We began with a nanobody of 117 residues, set against a YolD-like family protein from Paenibacillus.

The target sequence: MTADLNLKYYDLPNYDEFALQELGESLEAAASSKRPTTLMVFKIGEVTGVIEKMDATTRKIHLQTEEQGLFKIPFLEIWSVEDPAS

The starting binder: DVQLVESGGGVVQPGGSLRLSCVASGYTFGLDLMGWYRQAPGKEREKVAHILSGGHTRYADSAKGRFTISRDESKNTVYLQMNSLRPEDTAAYYCRAYDFFRSSSYWGQGTLVTVSS

Predicted structure:
């Protein structure tokens, strides 16, 4: 059920404002693409799916995977967004 | 919208301490980063410290070891504890907040800190 833990993602990201703006732009681009996107997430490691929603009320990103169901990921737990393949 | 109100500034002797507060009001649901900047007369505004809603902090080199930022989520308040104050810490101190999902940032009106003998 849980993706393999990647020990380098054991700590929470420590974002500044510029890095938060870049994260937001990457997530919005990935969501608009509607292609499978890989997120690197605190304690989970890599998870891949389609971003269905950026939920401002819960502060979470909804990632629909093929085999592991829907993940609702707090945006501050995301270390990076792998660009979608063309 | 969001309003930020700073307090706790004043006149203090070198080596003294002050605790600044910043209370957020209005649409405070998504203030994901809060922090402090300062501006001395004739100088550029510079970052002092920030804290994320998850608790992570960052400090400017000039603040490390002397200042501590903290946040009380239940009161929508961020604090800056300033110890071992020096004359060069004299500045107007401004609260800042950032809302990730609205891509919006906010500033307070500032509170004056004067460190003088």
């Amino acid at each position: 059920m849980t993706a393999d833990l990647n020990l380098k993602y054991y700590d929470l990201p420590n974002y500044d404002e510029f890095a938060l703006q870049e994260l937001g732009e990457s997530l919005e681009a990935a969501a608009s693409s509607k292609r499978p996107t890989t997120l690197m997430v605190f304690k989970i490691g890599e998870v891949t799916g389609v971003i269905e929603k950026m939920d401002a009320t819960t502060r979470k990103i909804h990632l629909q995977t093929e085999e592991q169901g829907l993940f609702k990921i707090p945006f501050l737990e995301i270390w990076s967004v792998e660009d979608p393949a063309s | 919208d969001v309003q930020l109100v700073e307090s706790g500034g004043g006149v203090v002797q070198p080596g003294g301490s002050l605790r600044l507060s910043c209370v957020a009001s209005g649409y405070t649901f998504g203030l994901d980063l809060m922090g402090w900047y300062r501006q001395a007369p004739g100088k550029e505004r510079e970052k002092v410290a920030h804290i994320l809603s998850g608790g992570h902090t960052r400090y400017a080199d000039s603040a490390k070891g002397r200042f501590t930022i903290s946040r009380d989520e239940s009161k929508n308040t961020v604090y800056l504890q300033m110890n071992s104050l020096r004359p060069e810490d004299t500045a107007a101190y401004y609260c800042r907040a950032y809302d990730f999902f609205r891509s919006s940032s906010y500033w307070g009106q500032g509170t004056l800190v004067t460190v003088s003998s």

All structures and changes in binding were computed, not measured. Residues are numbered sequentially along each chain, rather than by an antibody scheme.

The nanobody used all three binding loops. CDR2 lay along the target's loop from L12 to D16. In CDR1, L33 rested against target D16, E17 and L20, while D32 formed a salt bridge with target R59. In CDR3, R96 paired with target E17, F100 met a hydrophobic helical surface around target L20 and F75, and F101 reached toward target M54. Each variant was built on the running best, initially this design, and compared with it.

## Variant 1: L52Y

With L52Y, the binder's predicted affinity fell sharply. This CDR2 leucine had nestled against target N14, Y15 and L76. With tyrosine, the binder could not be placed reliably, so crowding by the larger ring was only a plausible guess.

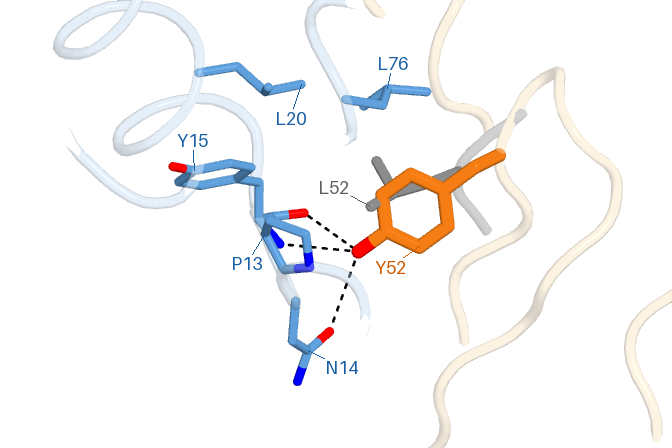
L52Y near target N14, Y15 and L76, with the old side chain gray, the new one orange and target residues blue. Here and below, any dashes link polar atoms that lie close in one sampled model; the discussion ignores those that don't recur across predictions.

## Variant 2: L33I

Next came L33I in CDR1, and the prediction was reduced binding. Both side chains touched target D16, E17 and L20, so the contacts did not explain the loss. Isoleucine branches closer to the backbone and may have fitted less comfortably.

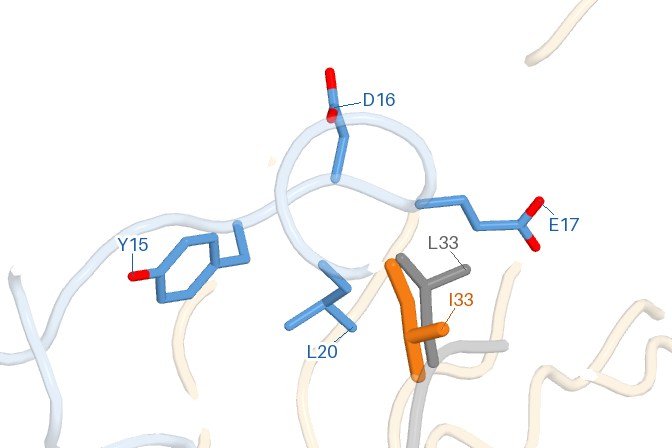
L33I beside target D16, E17 and L20.

## Variant 3: R58G+D99E

The R58G+D99E variant gained predicted affinity and became the running best. In CDR2, R58 had formed a salt bridge with target D16 and a hydrogen bond to the backbone of N14. In CDR3, D99 had paired with target R59. Neither replacement held a steady contact.

Meanwhile, binder F29 met target A56 and took over from binder G30 in making a backbone hydrogen bond to R59. Perhaps the salt bridges had barely repaid the cost of drawing charges out of water, but neither edit could be credited alone.

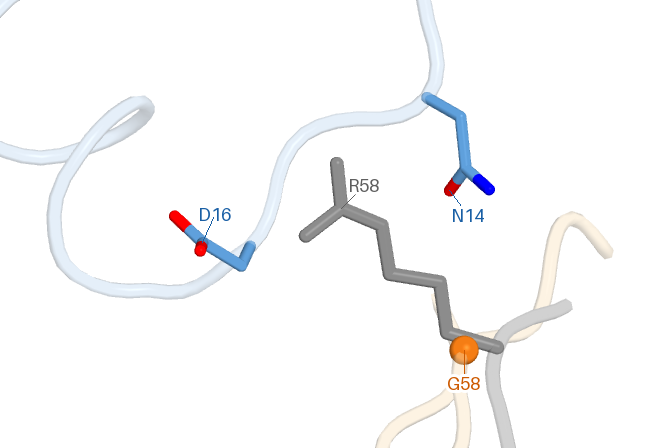
R58G beside target N14 and D16.

## Variant 4: F100L

With F100L, modelled affinity dropped steeply. The CDR3 ring had lain against target L20, L23, G24 and F75, and the leucine variant gave no trustworthy binding arrangement. A smaller side chain may have covered that hydrophobic surface poorly.

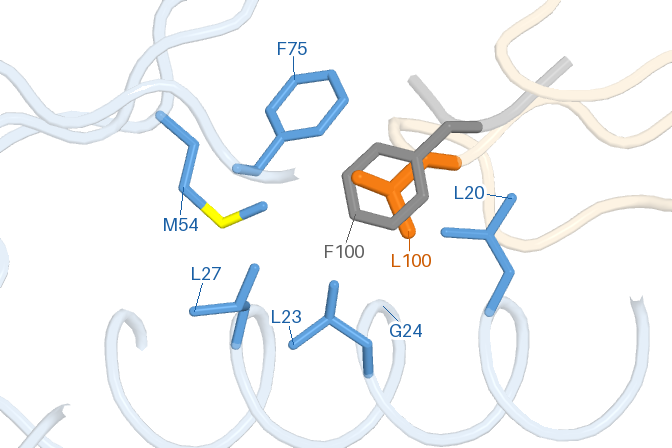
F100L among target L20, L23, G24 and F75.

## Variant 5: G54N

For G54N in CDR2, the prediction was enhanced binding, and the edit was carried forward. Glycine had only grazed target L76, whereas asparagine settled against it. The gain probably came from that added packing, which even a polar side chain can supply.

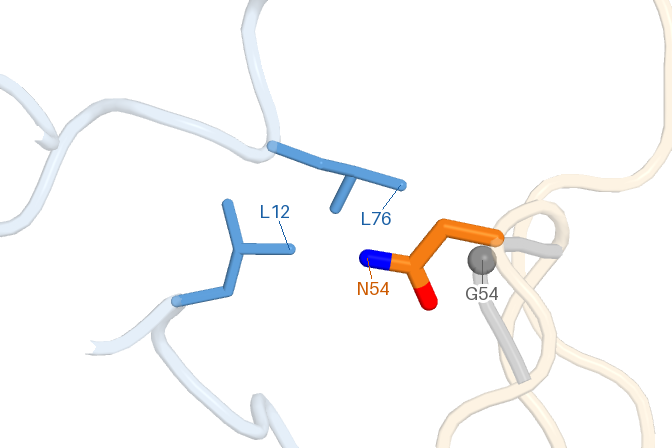
G54N near target L12 and L76.

## Variant 6: F100M+S105P

The F100M+S105P variant lost a great deal of predicted affinity. Methionine kept target L20, G24 and F75 but missed L23. Further along CDR3, serine had hydrogen-bonded to target E17 and Q21, while proline, which has no hydroxyl and constrains the backbone, merely brushed E17. Either edit could have done the damage.

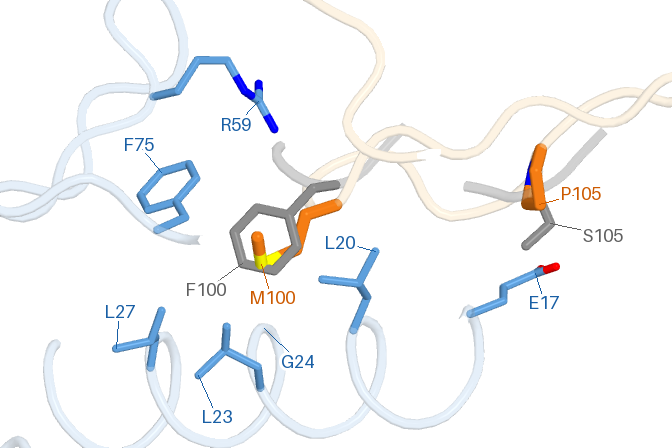
F100M+S105P with target E17, L20, L23, G24 and F75.

## Variant 7: L52I+F100W

With L52I+F100W, computed affinity fell. Isoleucine touched target Y15 as leucine had. Tryptophan kept the phenylalanine's partners, reached target L27 and M54, and hydrogen-bonded to the backbone of L20, although binder S103 lost its bond to target E28. Wider contact was therefore no guarantee of improvement. The bulkier ring or the branched isoleucine may have carried a cost that the contacts did not reveal.

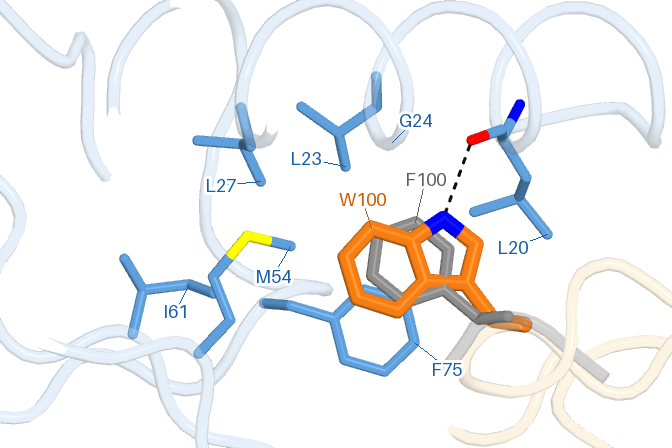
F100W among target L20, L23, L27, M54 and F75.

## Variant 8: S103N

S103N in CDR3 was predicted to do little to binding, and it was not kept. Serine's hydrogen bond to target E28 gave way to glancing contact with Q21 and E25. That suggested the bond was worth little, as is common where water can substitute.

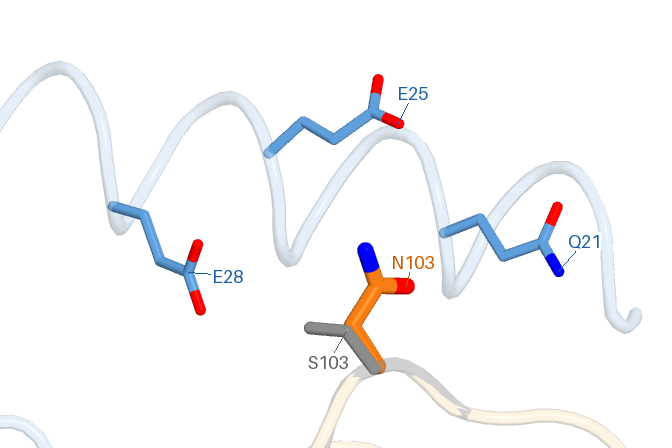
S103N near target Q21, E25 and E28.

## Variant 9: F100L

The F100L variant, now on a binder carrying N54, lost predicted affinity heavily. Leucine touched target L20, G24 and F75 but fell short of L23, and contacts around target R59 and E17 rearranged. As a lone edit, it showed that hydrophobicity was not enough here, and that the ring's size or flat shape probably mattered.

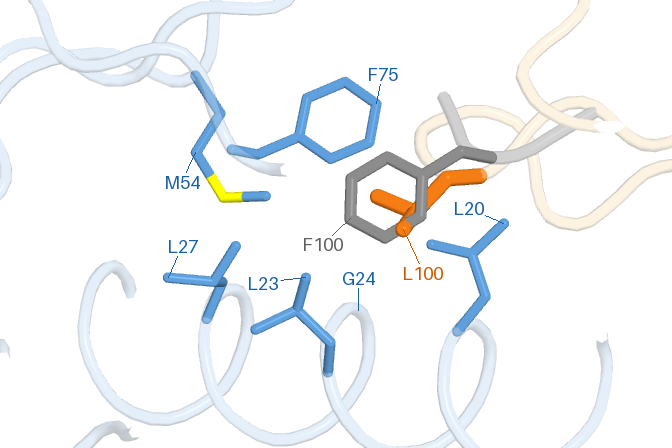
F100L with target L20, L23, G24 and F75.

## Variant 10: F29D+F100L

With F29D+F100L, expected affinity fell a long way. In CDR1, F29 had contacted target A56 and bonded through its backbone to R59, but aspartate scarcely reached R59 despite its opposite charge. Leucine retained all of F100's partners this time, including target L23, so missing that residue could not explain every loss. Since F100L was already costly alone, the effect of F29D remained unclear.

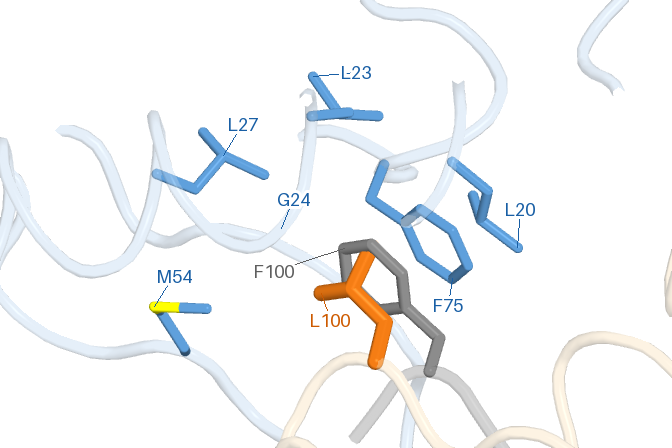
F100L beside target L20, L23, G24 and F75.

## Variant 11: N54I+F100T

For N54I+F100T, the prediction was greatly reduced binding. Isoleucine preserved the contact with target L76, but the small, polar threonine kept only target F75, abandoning L20, L23 and G24. That made F100T the likelier cause, though the edits were not separated.

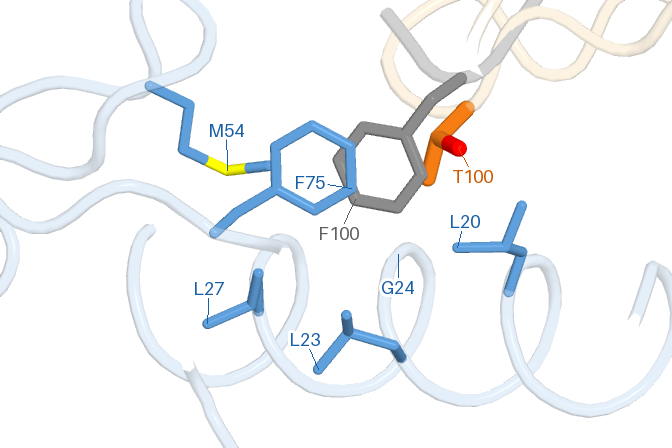
F100T near target L20, L23, G24 and F75.

## Variant 12: T57S

The T57S variant kept about the same predicted affinity, and the running best stood. This CDR2 position went from a faint touch on target N14 to a backbone hydrogen bond with it, while binder S103 lost its bond to target E28. Threonine's extra methyl group seemed to matter little where the backbone did the work.

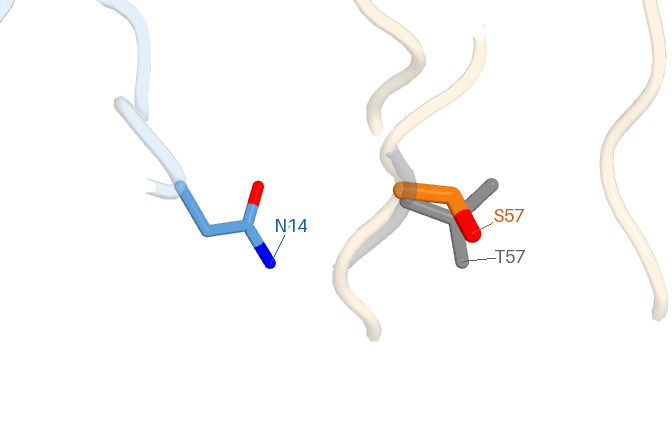
T57S beside target N14.

## Variant 13: Y98F

With Y98F in CDR3, modelled affinity stayed roughly where it was, and tyrosine was retained. Without its hydroxyl, the ring still lay against target L20 and Q21 but left E17, which gained a hydrogen bond from binder Y37. The hydroxyl appeared dispensable, or its loss was compensated.

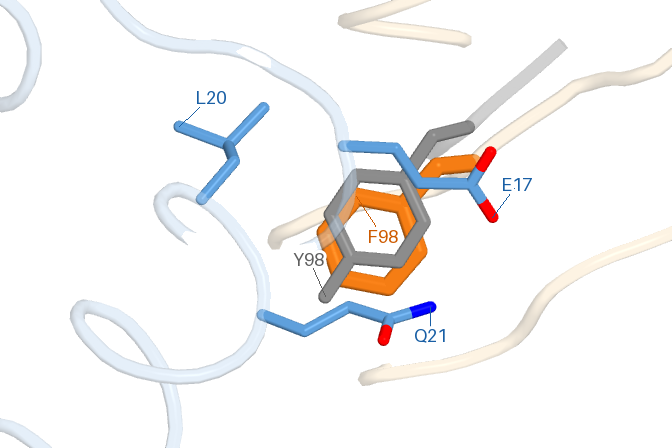
Y98F beside target E17, L20 and Q21.

## Variant 14: N54F

Then came N54F, with a prediction of weaker binding. Asparagine had rested on target L76, but phenylalanine found no lasting partner. A hydrophobic ring might seem a natural neighbour for leucine, yet this one was perhaps too large to settle there.

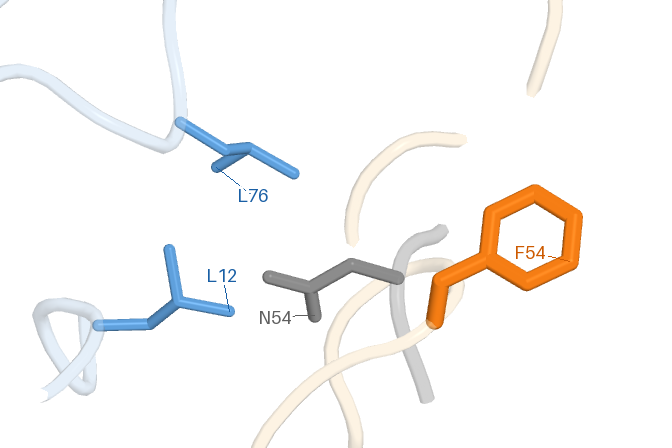
N54F near target L12 and L76.

## Variant 15: H56V

The H56V variant gained predicted affinity and became the running best. Valine met target L12 and N14, just as histidine had. Elsewhere in CDR2, H50 gained a hydrogen bond to target N14 and L52 regained target L76, while the bond from binder S103 to target E28 disappeared. The compact, nonpolar valine may have suited L12 and let the loop sit more snugly.

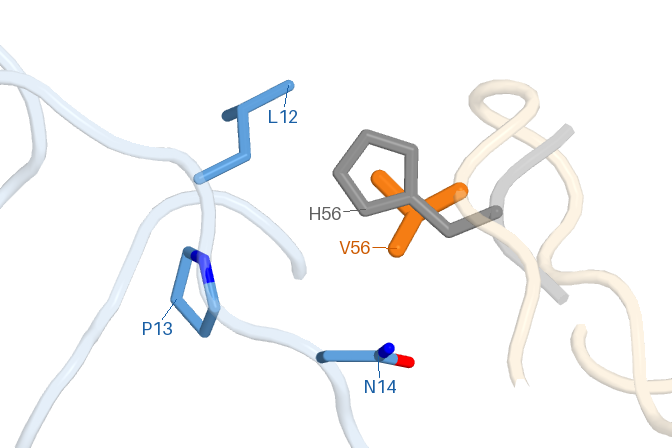
H56V beside target L12, P13 and N14.

## Variant 16: H50N+Y98K

With H50N+Y98K, predicted affinity fell sharply. Asparagine preserved H50's hydrogen bond to the backbone of target Y15 but lost N14 and D16. Lysine touched target L20 and hydrogen-bonded to Q21, yet formed no salt bridge with E17, which the tyrosine had contacted. Both edits removed a ring from the interface, and their shares of the loss could not be told apart.

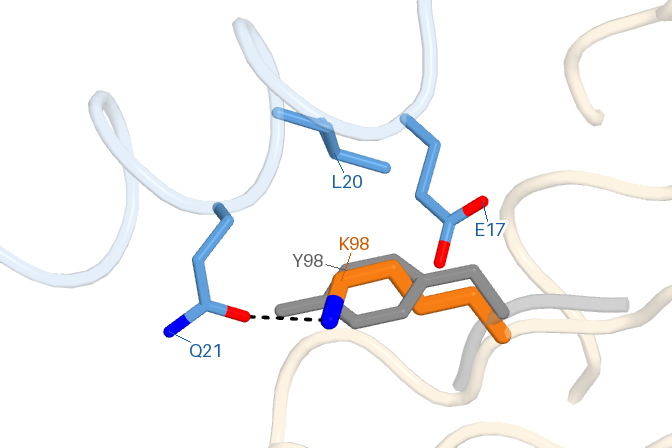
Y98K beside target E17, L20 and Q21.

## What the target wanted

The best design overall carried G54N+H56V+R58G+D99E. It was predicted to bind far better than the start, with a confidently modelled interface.

Its sequence: DVQLVESGGGVVQPGGSLRLSCVASGYTFGLDLMGWYRQAPGKEREKVAHILSNGVTGYADSAKGRFTISRDESKNTVYLQMNSLRPEDTAAYYCRAYEFFRSSSYWGQGTLVTVSS

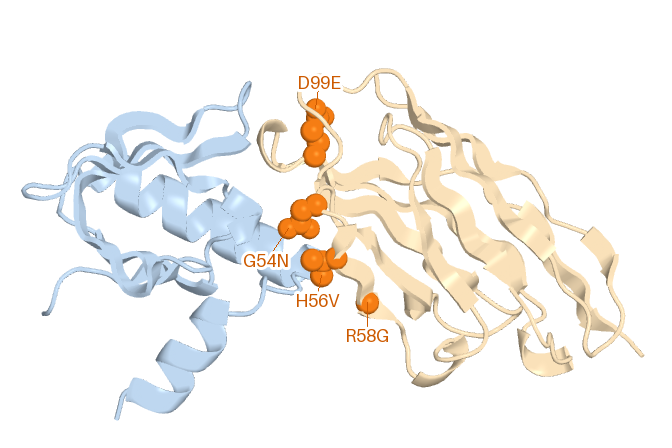
The whole final complex, with the target pale blue, the binder pale orange and side chains that differ from the start as orange spheres.

Most clearly, the predictions favored phenylalanine at binder position 100, against target L20, L23, G24 and F75. Beside it, position 98 accepted tyrosine or phenylalanine. Binder F101 and the salt bridges from D32 to target R59 and from R96 to target E17 also formed part of the interface, though they were never edited.

Along the target's loop and neighbouring helices, the predictions favored moderately sized binder side chains: leucine at 33 and 52, asparagine at 54 and valine at 56, with H50 supplying hydrogen bonds. The original salt bridges at 58 and 99 could be given up together, and the hydrogen bond from S103 appeared optional. The changes to avoid, by these predictions, were large rings at 52 or 54, isoleucine at 33 and, above all, trading the ring at 100 for a smaller, nonaromatic side chain.